# Recognition of a PRC-barrel domain protein by a three-helix minibinder

The target is a PRC-barrel domain protein from Solirubrobacter, possibly one domain of a longer chain.

Target sequence: MRKRWSRWSVLGQQVSDGTGVPIGEVVDTYPFDGGDVEMVIVRLDRTFGGKRMLAVEDLWIDGFSLRTPFARWQVEDSPALTDGRHSAEDPYRARSHWRFEEPATALYAAA

Starting binder sequence: MTLEEVEQGVREASREAGRRSREMRSEEEAEALVRELFGEQERELDESAGDLTPEELKLARAIIDILKHWSLNKVDFQFD

A model of the two together, with the target as the first chain:
Amino acid sequence: MRKRWSRWSVLGQQVSDGTGVPIGEVVDTYPFDGGDVEMVIVRLDRTFGGKRMLAVEDLWIDGFSLRTPFARWQVEDSPALTDGRHSAEDPYRARSHWRFEEPATALYAAA
Amino acid sequence: MTLEEVEQGVREASREAGRRSREMRSEEEAEALVRELFGEQERELDESAGDLTPEELKLARAIIDILKHWSLNKVDFQFD
């Protein structure tokens, strides 16, 4: 199935891991100037509301929320957005991080 | 078969799906591969279900579903 995500369909959505552990809320999208969404910017529920980027290929819609295969700690450990807004380095850094990351399922969170 | 062994097998299937799907020329081919690999994991789990508690079995099915969705989603974006 071909998917094209729009900013309107993802802003404000809750993000959880695959088992429903809450991670944060989508507060912005990339590209910043519009068009089809490539990444979402998630404000974490923890970590003082820090922001992280996730690629849409690493997300799926599950009812009224988005799910990722990555555990909350993995998302929290991913590169934070650079100070201020709209840094061109942020999406590059995030994609480089996620390229080699493997999901730690809920079993790893229990350990 | 333990829950840890199920998770390891599913992770191996996910890695195999990623390696082989990148060589496919069509979304249909890649999707069929993913469904075949995870279908094998589902059947293995069904055959070993008696070795797991009900809670462990629920989690094992969730892990398979999570990694299958992820693999299919990546295929979808690969051909987009």

Every structure and every effect on binding described here is computed by a prediction model; none has been measured in a laboratory.

## The C-terminal half of helix 3

The first mutant combines W70G, in the binder's helix 3, with D80A, in the loop at its chain end. Trp70 hydrogen-bonds to target Asp58 and packs against target Pro69, Phe70 and Pro103. Asp80 only grazes target Arg2, Lys3 and Arg4. With the starting design as the baseline, the pair is predicted to lower affinity for the target by a large margin. The model finds no reliable placement for this mutant, so there are no new contacts to read. Glycine has no side chain to replace the broad indole, which probably accounts for much of the loss, though D80A also removes a negative charge near basic residues.

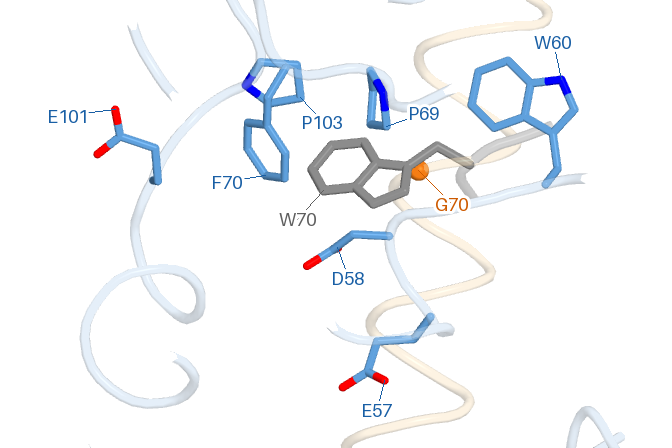
Close-up of W70G near target Asp58, Trp60, Pro69, Phe70 and Pro103, with the old side chain gray, the new one orange and the target's residues blue. Throughout, dashed lines are the polar contacts of just the one model drawn; the text follows the consensus of the predictions, so the two can differ.

The next mutant carries H69N and F77L, both in helix 3. His69 packs on target Trp60, and Phe77 on target Val56 and Glu57. Predicted binding strength for the double variant seems far higher than for the starting design. Asn69 still rests on Trp60, while Leu77 keeps its two neighbors and adds target Arg2 and Trp5. The slimmer aliphatic side chain may suit this mixed surface better, but the swaps are not separated. Both are carried forward into the working design.

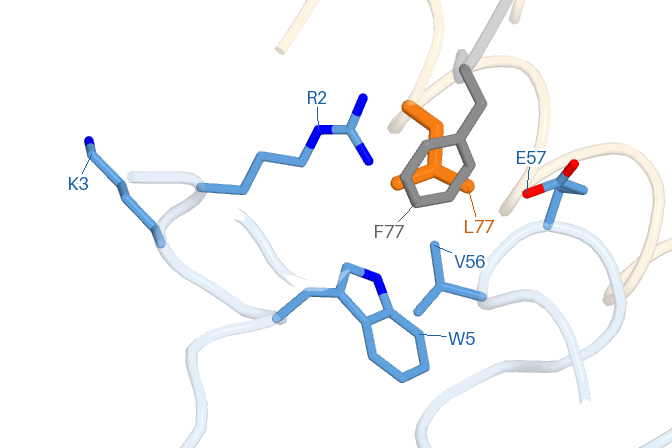
Close-up of F77L near target Arg2, Lys3, Trp5, Val56 and Glu57.

The same two positions change again, to N69D and L77Q. In the working design Asn69 packs on target Trp60, and Leu77 touches target Arg2, Trp5, Val56 and Glu57. With both swaps in place, the binder is predicted to underperform the working design severely. No dependable pose emerges. A plausible reading is that a charge beside Trp60 and a polar amide in place of leucine both weaken apolar packing. The working design stands.

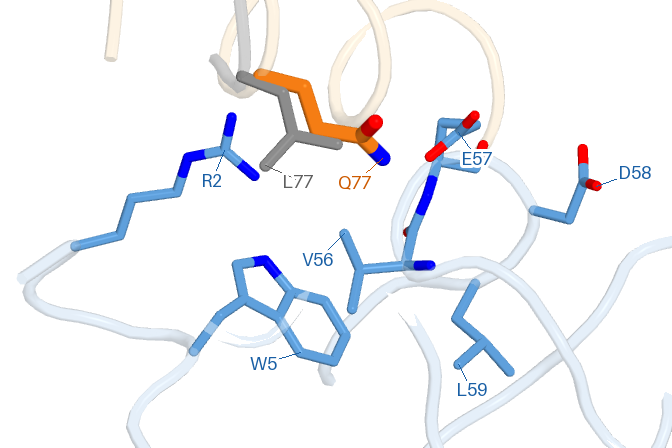
Close-up of L77Q, laid onto the earlier design's pose, near target Arg2, Trp5, Val56, Glu57, Asp58 and Leu59.

## Helix 1 and the length of helix 3

This mutant pairs E7A, in helix 1, with N69Y. Glu7 packs on target Ala106, and Asn69 on target Trp60. If both swaps are engineered into this binder, the model expects the target to find it a looser partner. Ala7 makes only slight contact with target Leu107, and Arg11 of the binder loses its hydrogen bond to the backbone of target Pro103. Tyr69 still packs on Trp60, so contact with that ring is evidently not enough by itself. The short alanine may leave a gap in helix 1's contacts. Neither swap is kept.

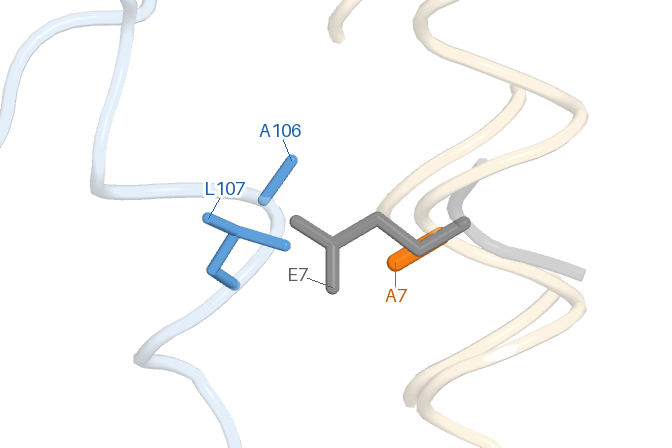
Close-up of E7A near target Ala106 and Leu107.

L59F and N73T come next, both in helix 3. Leu59 packs on target Ala109. Asn73 hydrogen-bonds to the backbone of target Val56 and Leu59 and packs on target Leu59 and Trp60. For the binder carrying both, the predicted association with the target is strongly disfavored relative to the working design. Phe59 still meets Ala109, but Thr73 keeps none of the hydrogen bonds and packs only on target Glu57. Losing the longer amide is a likely contributor. Arg11's salt bridge with target Glu102 also disappears. The working design is unchanged.

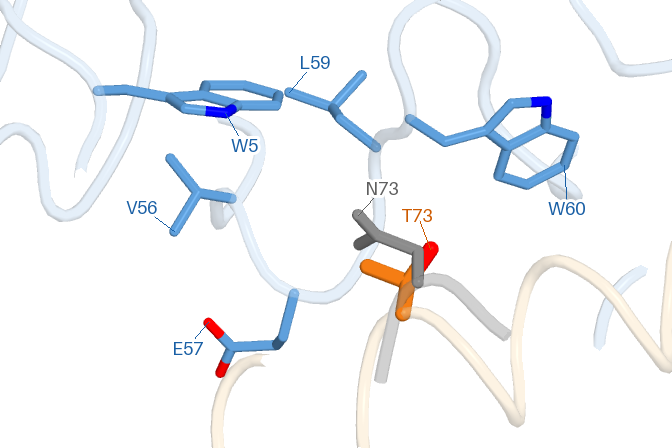
Close-up of N73T near target Trp5, Val56, Glu57, Leu59 and Trp60.

The next mutant holds L59V and I66L. Leu59 packs on target Ala109, while Ile66 sits against target Gly18, Trp60 and Pro69. With the working design as the baseline, the pair is predicted to lower affinity for the target greatly. The model gives no trustworthy pose, and both swaps merely exchange one aliphatic side chain for another. Shape at position 66 may matter, but the contacts cannot show it. Both swaps are dropped.

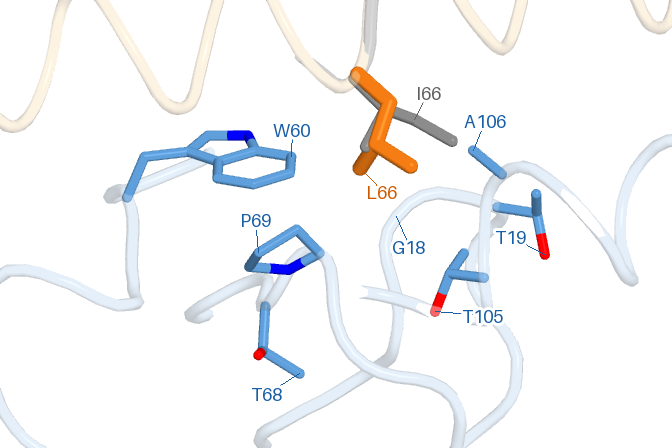
Close-up of I66L, laid onto the earlier design's pose, near target Gly18, Trp60, Pro69 and Thr105.

L3M, in helix 1, is joined with I63L, in helix 3. Leu3 has no lasting contact with the target, and Ile63 packs on target Ala106. Predicted binding strength for the variant seems about level with that of the working design. Met3 now reaches target Tyr108, Leu63 moves to target Thr105, and Leu59 gains target Leu107, while Arg11's salt bridge with target Glu102 is lost. All the replacements are apolar, so this patch probably tolerates such exchanges. The working design remains as it was.

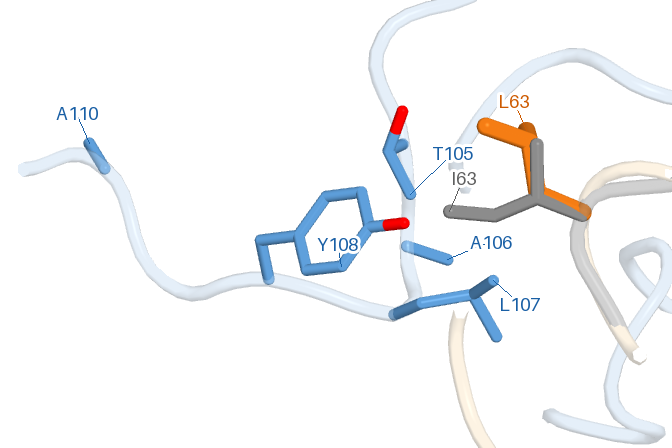
Close-up of I63L near target Thr105, Ala106, Leu107 and Tyr108.

L59I and K74R follow. Leu59 packs on target Ala109, and Lys74 lies at the fringe of target Glu57. With the two swaps in place, the binder is predicted roughly to match the working design. Ile59 shifts to target Leu107. Arg74 forms a salt bridge with target Asp58 and hydrogen-bonds to the backbone of Glu57, yet Trp70 gives up its own hydrogen bond to Asp58. The new charge pairing may simply offset that loss. Neither swap is carried forward.

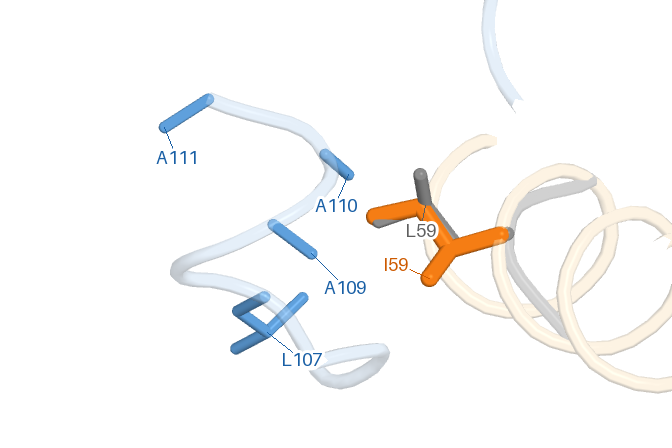
Close-up of L59I near target Leu107, Ala109, Ala110 and Ala111.

## Around target Trp60 and Val56

Here the swaps are N69G and L77F. Asn69 packs on target Trp60, and Leu77 on target Arg2, Trp5, Val56 and Glu57. If both are engineered into this binder, the model expects the target to find it a much looser partner. Gly69 makes no stable contact, and Phe77 retains only Val56 and Glu57. Trp70 also loses its hydrogen bond to the backbone of Glu57. Missing side-chain contact at position 69 is a reasonable partial explanation. The working design persists.

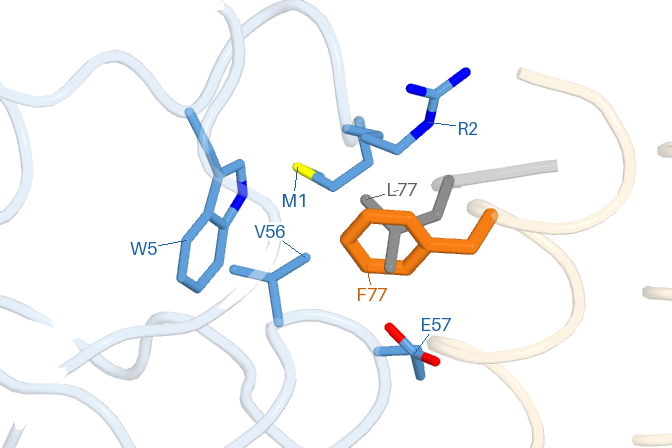
Close-up of L77F near target Met1, Arg2, Trp5, Val56 and Glu57.

N73V is then paired with K74P. Asn73 hydrogen-bonds to the backbone of target Val56 and Leu59 and packs on Leu59 and Trp60. Lys74 hardly meets target Glu57. For the binder carrying both, the predicted association with the target is heavily disfavored relative to the working design. No reliable pose results. Valine's side chain cannot form Asn73's hydrogen bonds, and proline tends to disrupt a helix; either could be responsible. Both are discarded.

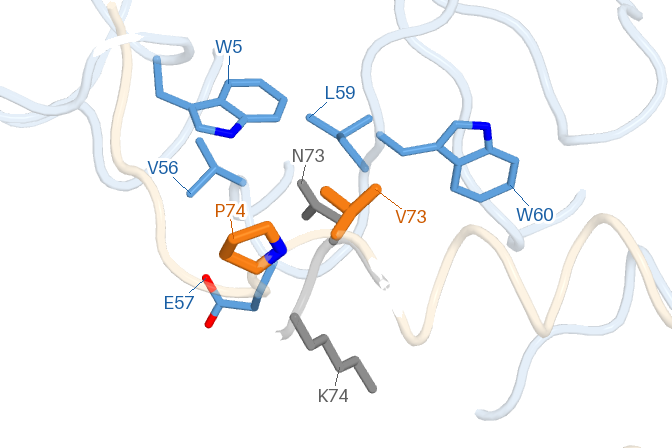
Close-up of N73V and K74P, laid onto the earlier design's pose, near target Trp5, Val56, Glu57, Leu59 and Trp60.

## The charged face of helix 1

E7L and R15M both fall in helix 1. Glu7 packs on target Ala106, and Arg15 forms a salt bridge with target Glu102. With the working design as the baseline, the pair is predicted to lower affinity for the target. Neither Leu7 nor Met15 keeps a stable contact, and Arg11 trades its hydrogen bond to the backbone of target Pro103 for packing on Ala106. Uncharged methionine cannot pair with Glu102, a probable part of the cost. The working design keeps its original residues.

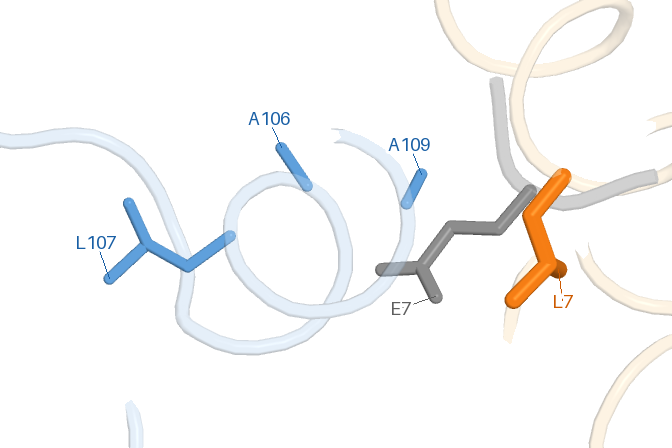
Close-up of E7L near target Ala106, Leu107 and Ala109.

R11S is combined with K74H. Arg11 forms a salt bridge with target Glu102 and hydrogen-bonds to the backbone of target Pro103; Lys74 is peripheral, near target Glu57. Predicted binding strength for the variant seems far lower than for the working design. The model offers no dependable pose. Serine is short and uncharged, so it cannot replace arginine's salt bridge, although K74H may contribute. Neither swap survives.

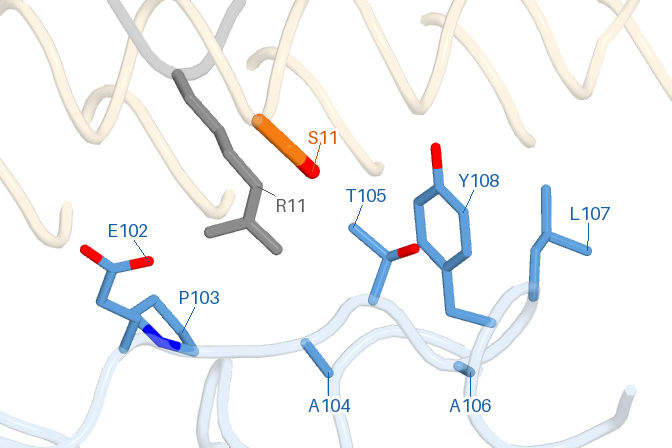
Close-up of R11S near target Glu102, Pro103, Thr105 and Tyr108.

R15K is tested with L59Q. Arg15 forms a salt bridge with target Glu102, and Leu59 packs on target Ala109. With both swaps in place, the binder is predicted to outperform the working design. Lys15 preserves the salt bridge, as its positive charge allows. Gln59 has no lasting contact, while Trp70 gains target Phe70 and Asp76 gains a salt bridge with target Arg4. The contacts do not reveal which swap helps. Both enter the working design.

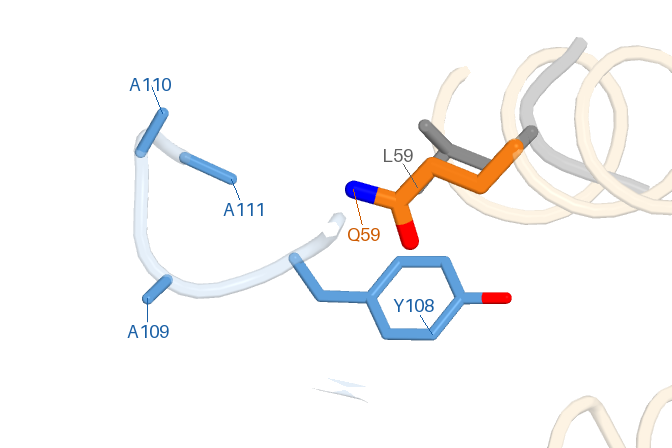
Close-up of L59Q near target Tyr108, Ala109, Ala110 and Ala111.

R11T arrives with I66L. Arg11 holds target Glu102 and the backbone of target Pro103, and Ile66 packs on target Gly18, Trp60 and Pro69. If both are engineered into this binder, the model expects the target to find it a far looser partner. Again there is no credible pose. Threonine, like serine, lacks the charge for the salt bridge, but I66L could share the blame. The working design is retained.

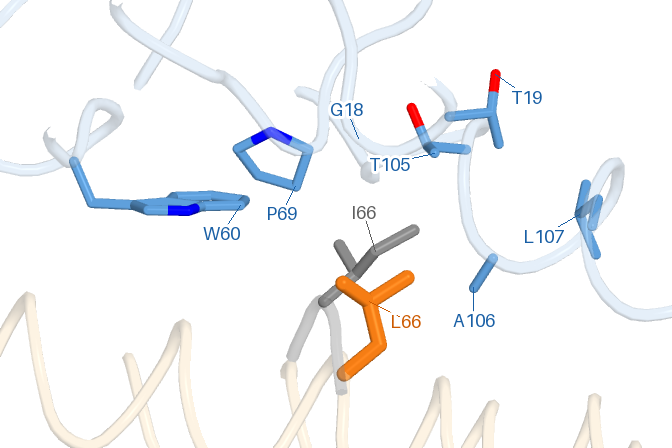
Close-up of I66L near target Gly18, Trp60, Pro69 and Thr105.

## Both ends of the interface

N73R and D76E sit one helical turn apart in helix 3. Asn73 hydrogen-bonds to the backbone of target Val56 and Leu59 and packs on Trp60; Asp76 forms a salt bridge with target Arg4. For the binder carrying both, the predicted association with the target is about on par with the working design. Arg73 keeps both hydrogen bonds and adds one to the backbone of target Lys3. Glu76 loses the salt bridge, though Glu27 and Asp80 of the binder gain others, with Lys3 and Arg4. These changes may balance out. Neither swap is adopted.

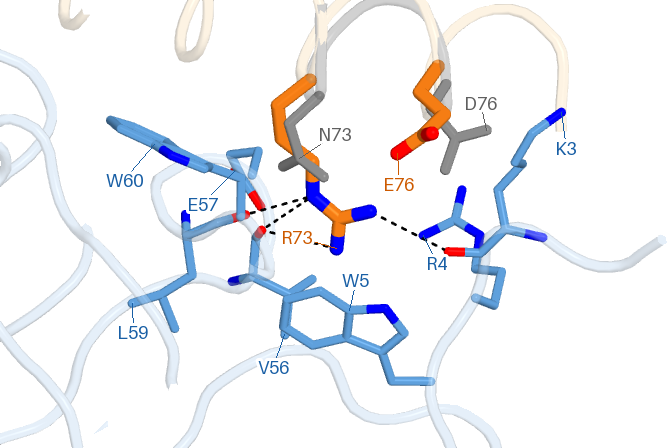
Close-up of N73R and D76E near target Lys3, Arg4, Val56, Glu57, Leu59 and Trp60.

R11G and K15S strip helix 1 of two positive charges. Arg11 and Lys15 both form salt bridges with target Glu102, and Arg11 also hydrogen-bonds to the backbone of target Pro103. With the working design as the baseline, the pair is predicted to lower affinity for the target drastically. The binder shifts in its pose, neither new residue makes a stable contact, and Trp70 loses its hydrogen bond to target Asp58. Leaving Glu102 without a positive partner is the likely reason. The working design is kept.

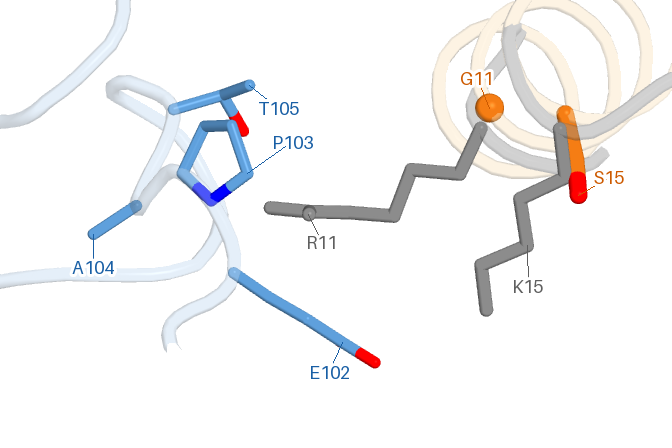
Close-up of R11G and K15S near target Glu102, Pro103, Ala104 and Thr105.

The last mutant joins Q59L and L77H. Gln59 has no stable contact, and Leu77 packs on target Val56 and Glu57. Predicted binding strength for the variant seems far lower than for the working design. Leu59 now packs on target Tyr108, and His77 keeps both neighbors while hydrogen-bonding to the backbone of Val56. Trp70, however, loses target Trp60, Phe70 and its hydrogen bond to the backbone of Glu57. Why it does so is not clear from the contacts. Neither swap is kept.

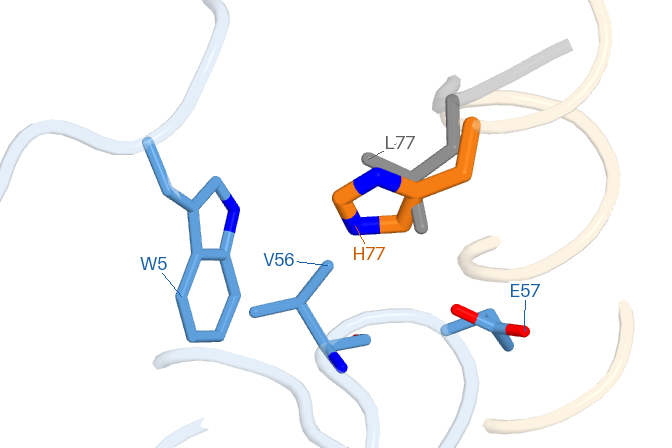
Close-up of L77H near target Trp5, Val56 and Glu57.

The best design overall is therefore the one carrying H69N, F77L, R15K and L59Q, predicted to bind far better than the starting design.

Final binder sequence: MTLEEVEQGVREASKEAGRRSREMRSEEEAEALVRELFGEQERELDESAGDLTPEELKQARAIIDILKNWSLNKVDLQFD

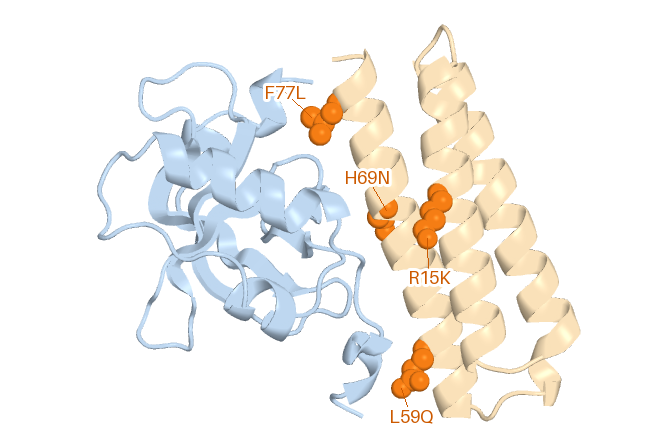
The whole final complex, with the target pale blue, the binder pale orange and the side chains that differ from the start shown as orange spheres.

## What this target wants from a binder

The predictions favor a helix 3 that presents Trp70 to target Asp58, Trp60, Pro69, Phe70 and Pro103. A large aromatic that can also hydrogen-bond suits this site; glycine is the change to avoid.

Beside it, position 69 favors a small, neutral, polar asparagine against target Trp60. Asp, Tyr and Gly all appear in weaker mutants, always with a second swap. Position 77 favors leucine near target Val56 and Glu57, with Gln, Phe and His faring poorly in similarly paired tests. Position 73 needs a side chain that can hydrogen-bond to the backbone of target Val56 and Leu59: Asn does so, Arg seems tolerated, and Thr and Val are best avoided. Ile66 is worth keeping, since both mutants with leucine there fall far behind, though neither isolates it.

On helix 1, target Glu102 calls for positive charge. Arg11 looks important, as Ser, Thr and Gly all accompany large predicted losses, and position 15 accepts Arg or Lys but not, apparently, Met or Ser. Glu7 is the safer choice over Ala or Leu.

Other positions are more forgiving. Met3 and Leu63 together change little, as do Ile59 and Arg74. Gln59 belongs to the best design, so that position does not demand an apolar residue. Proline at position 74 remains a risk within the helix.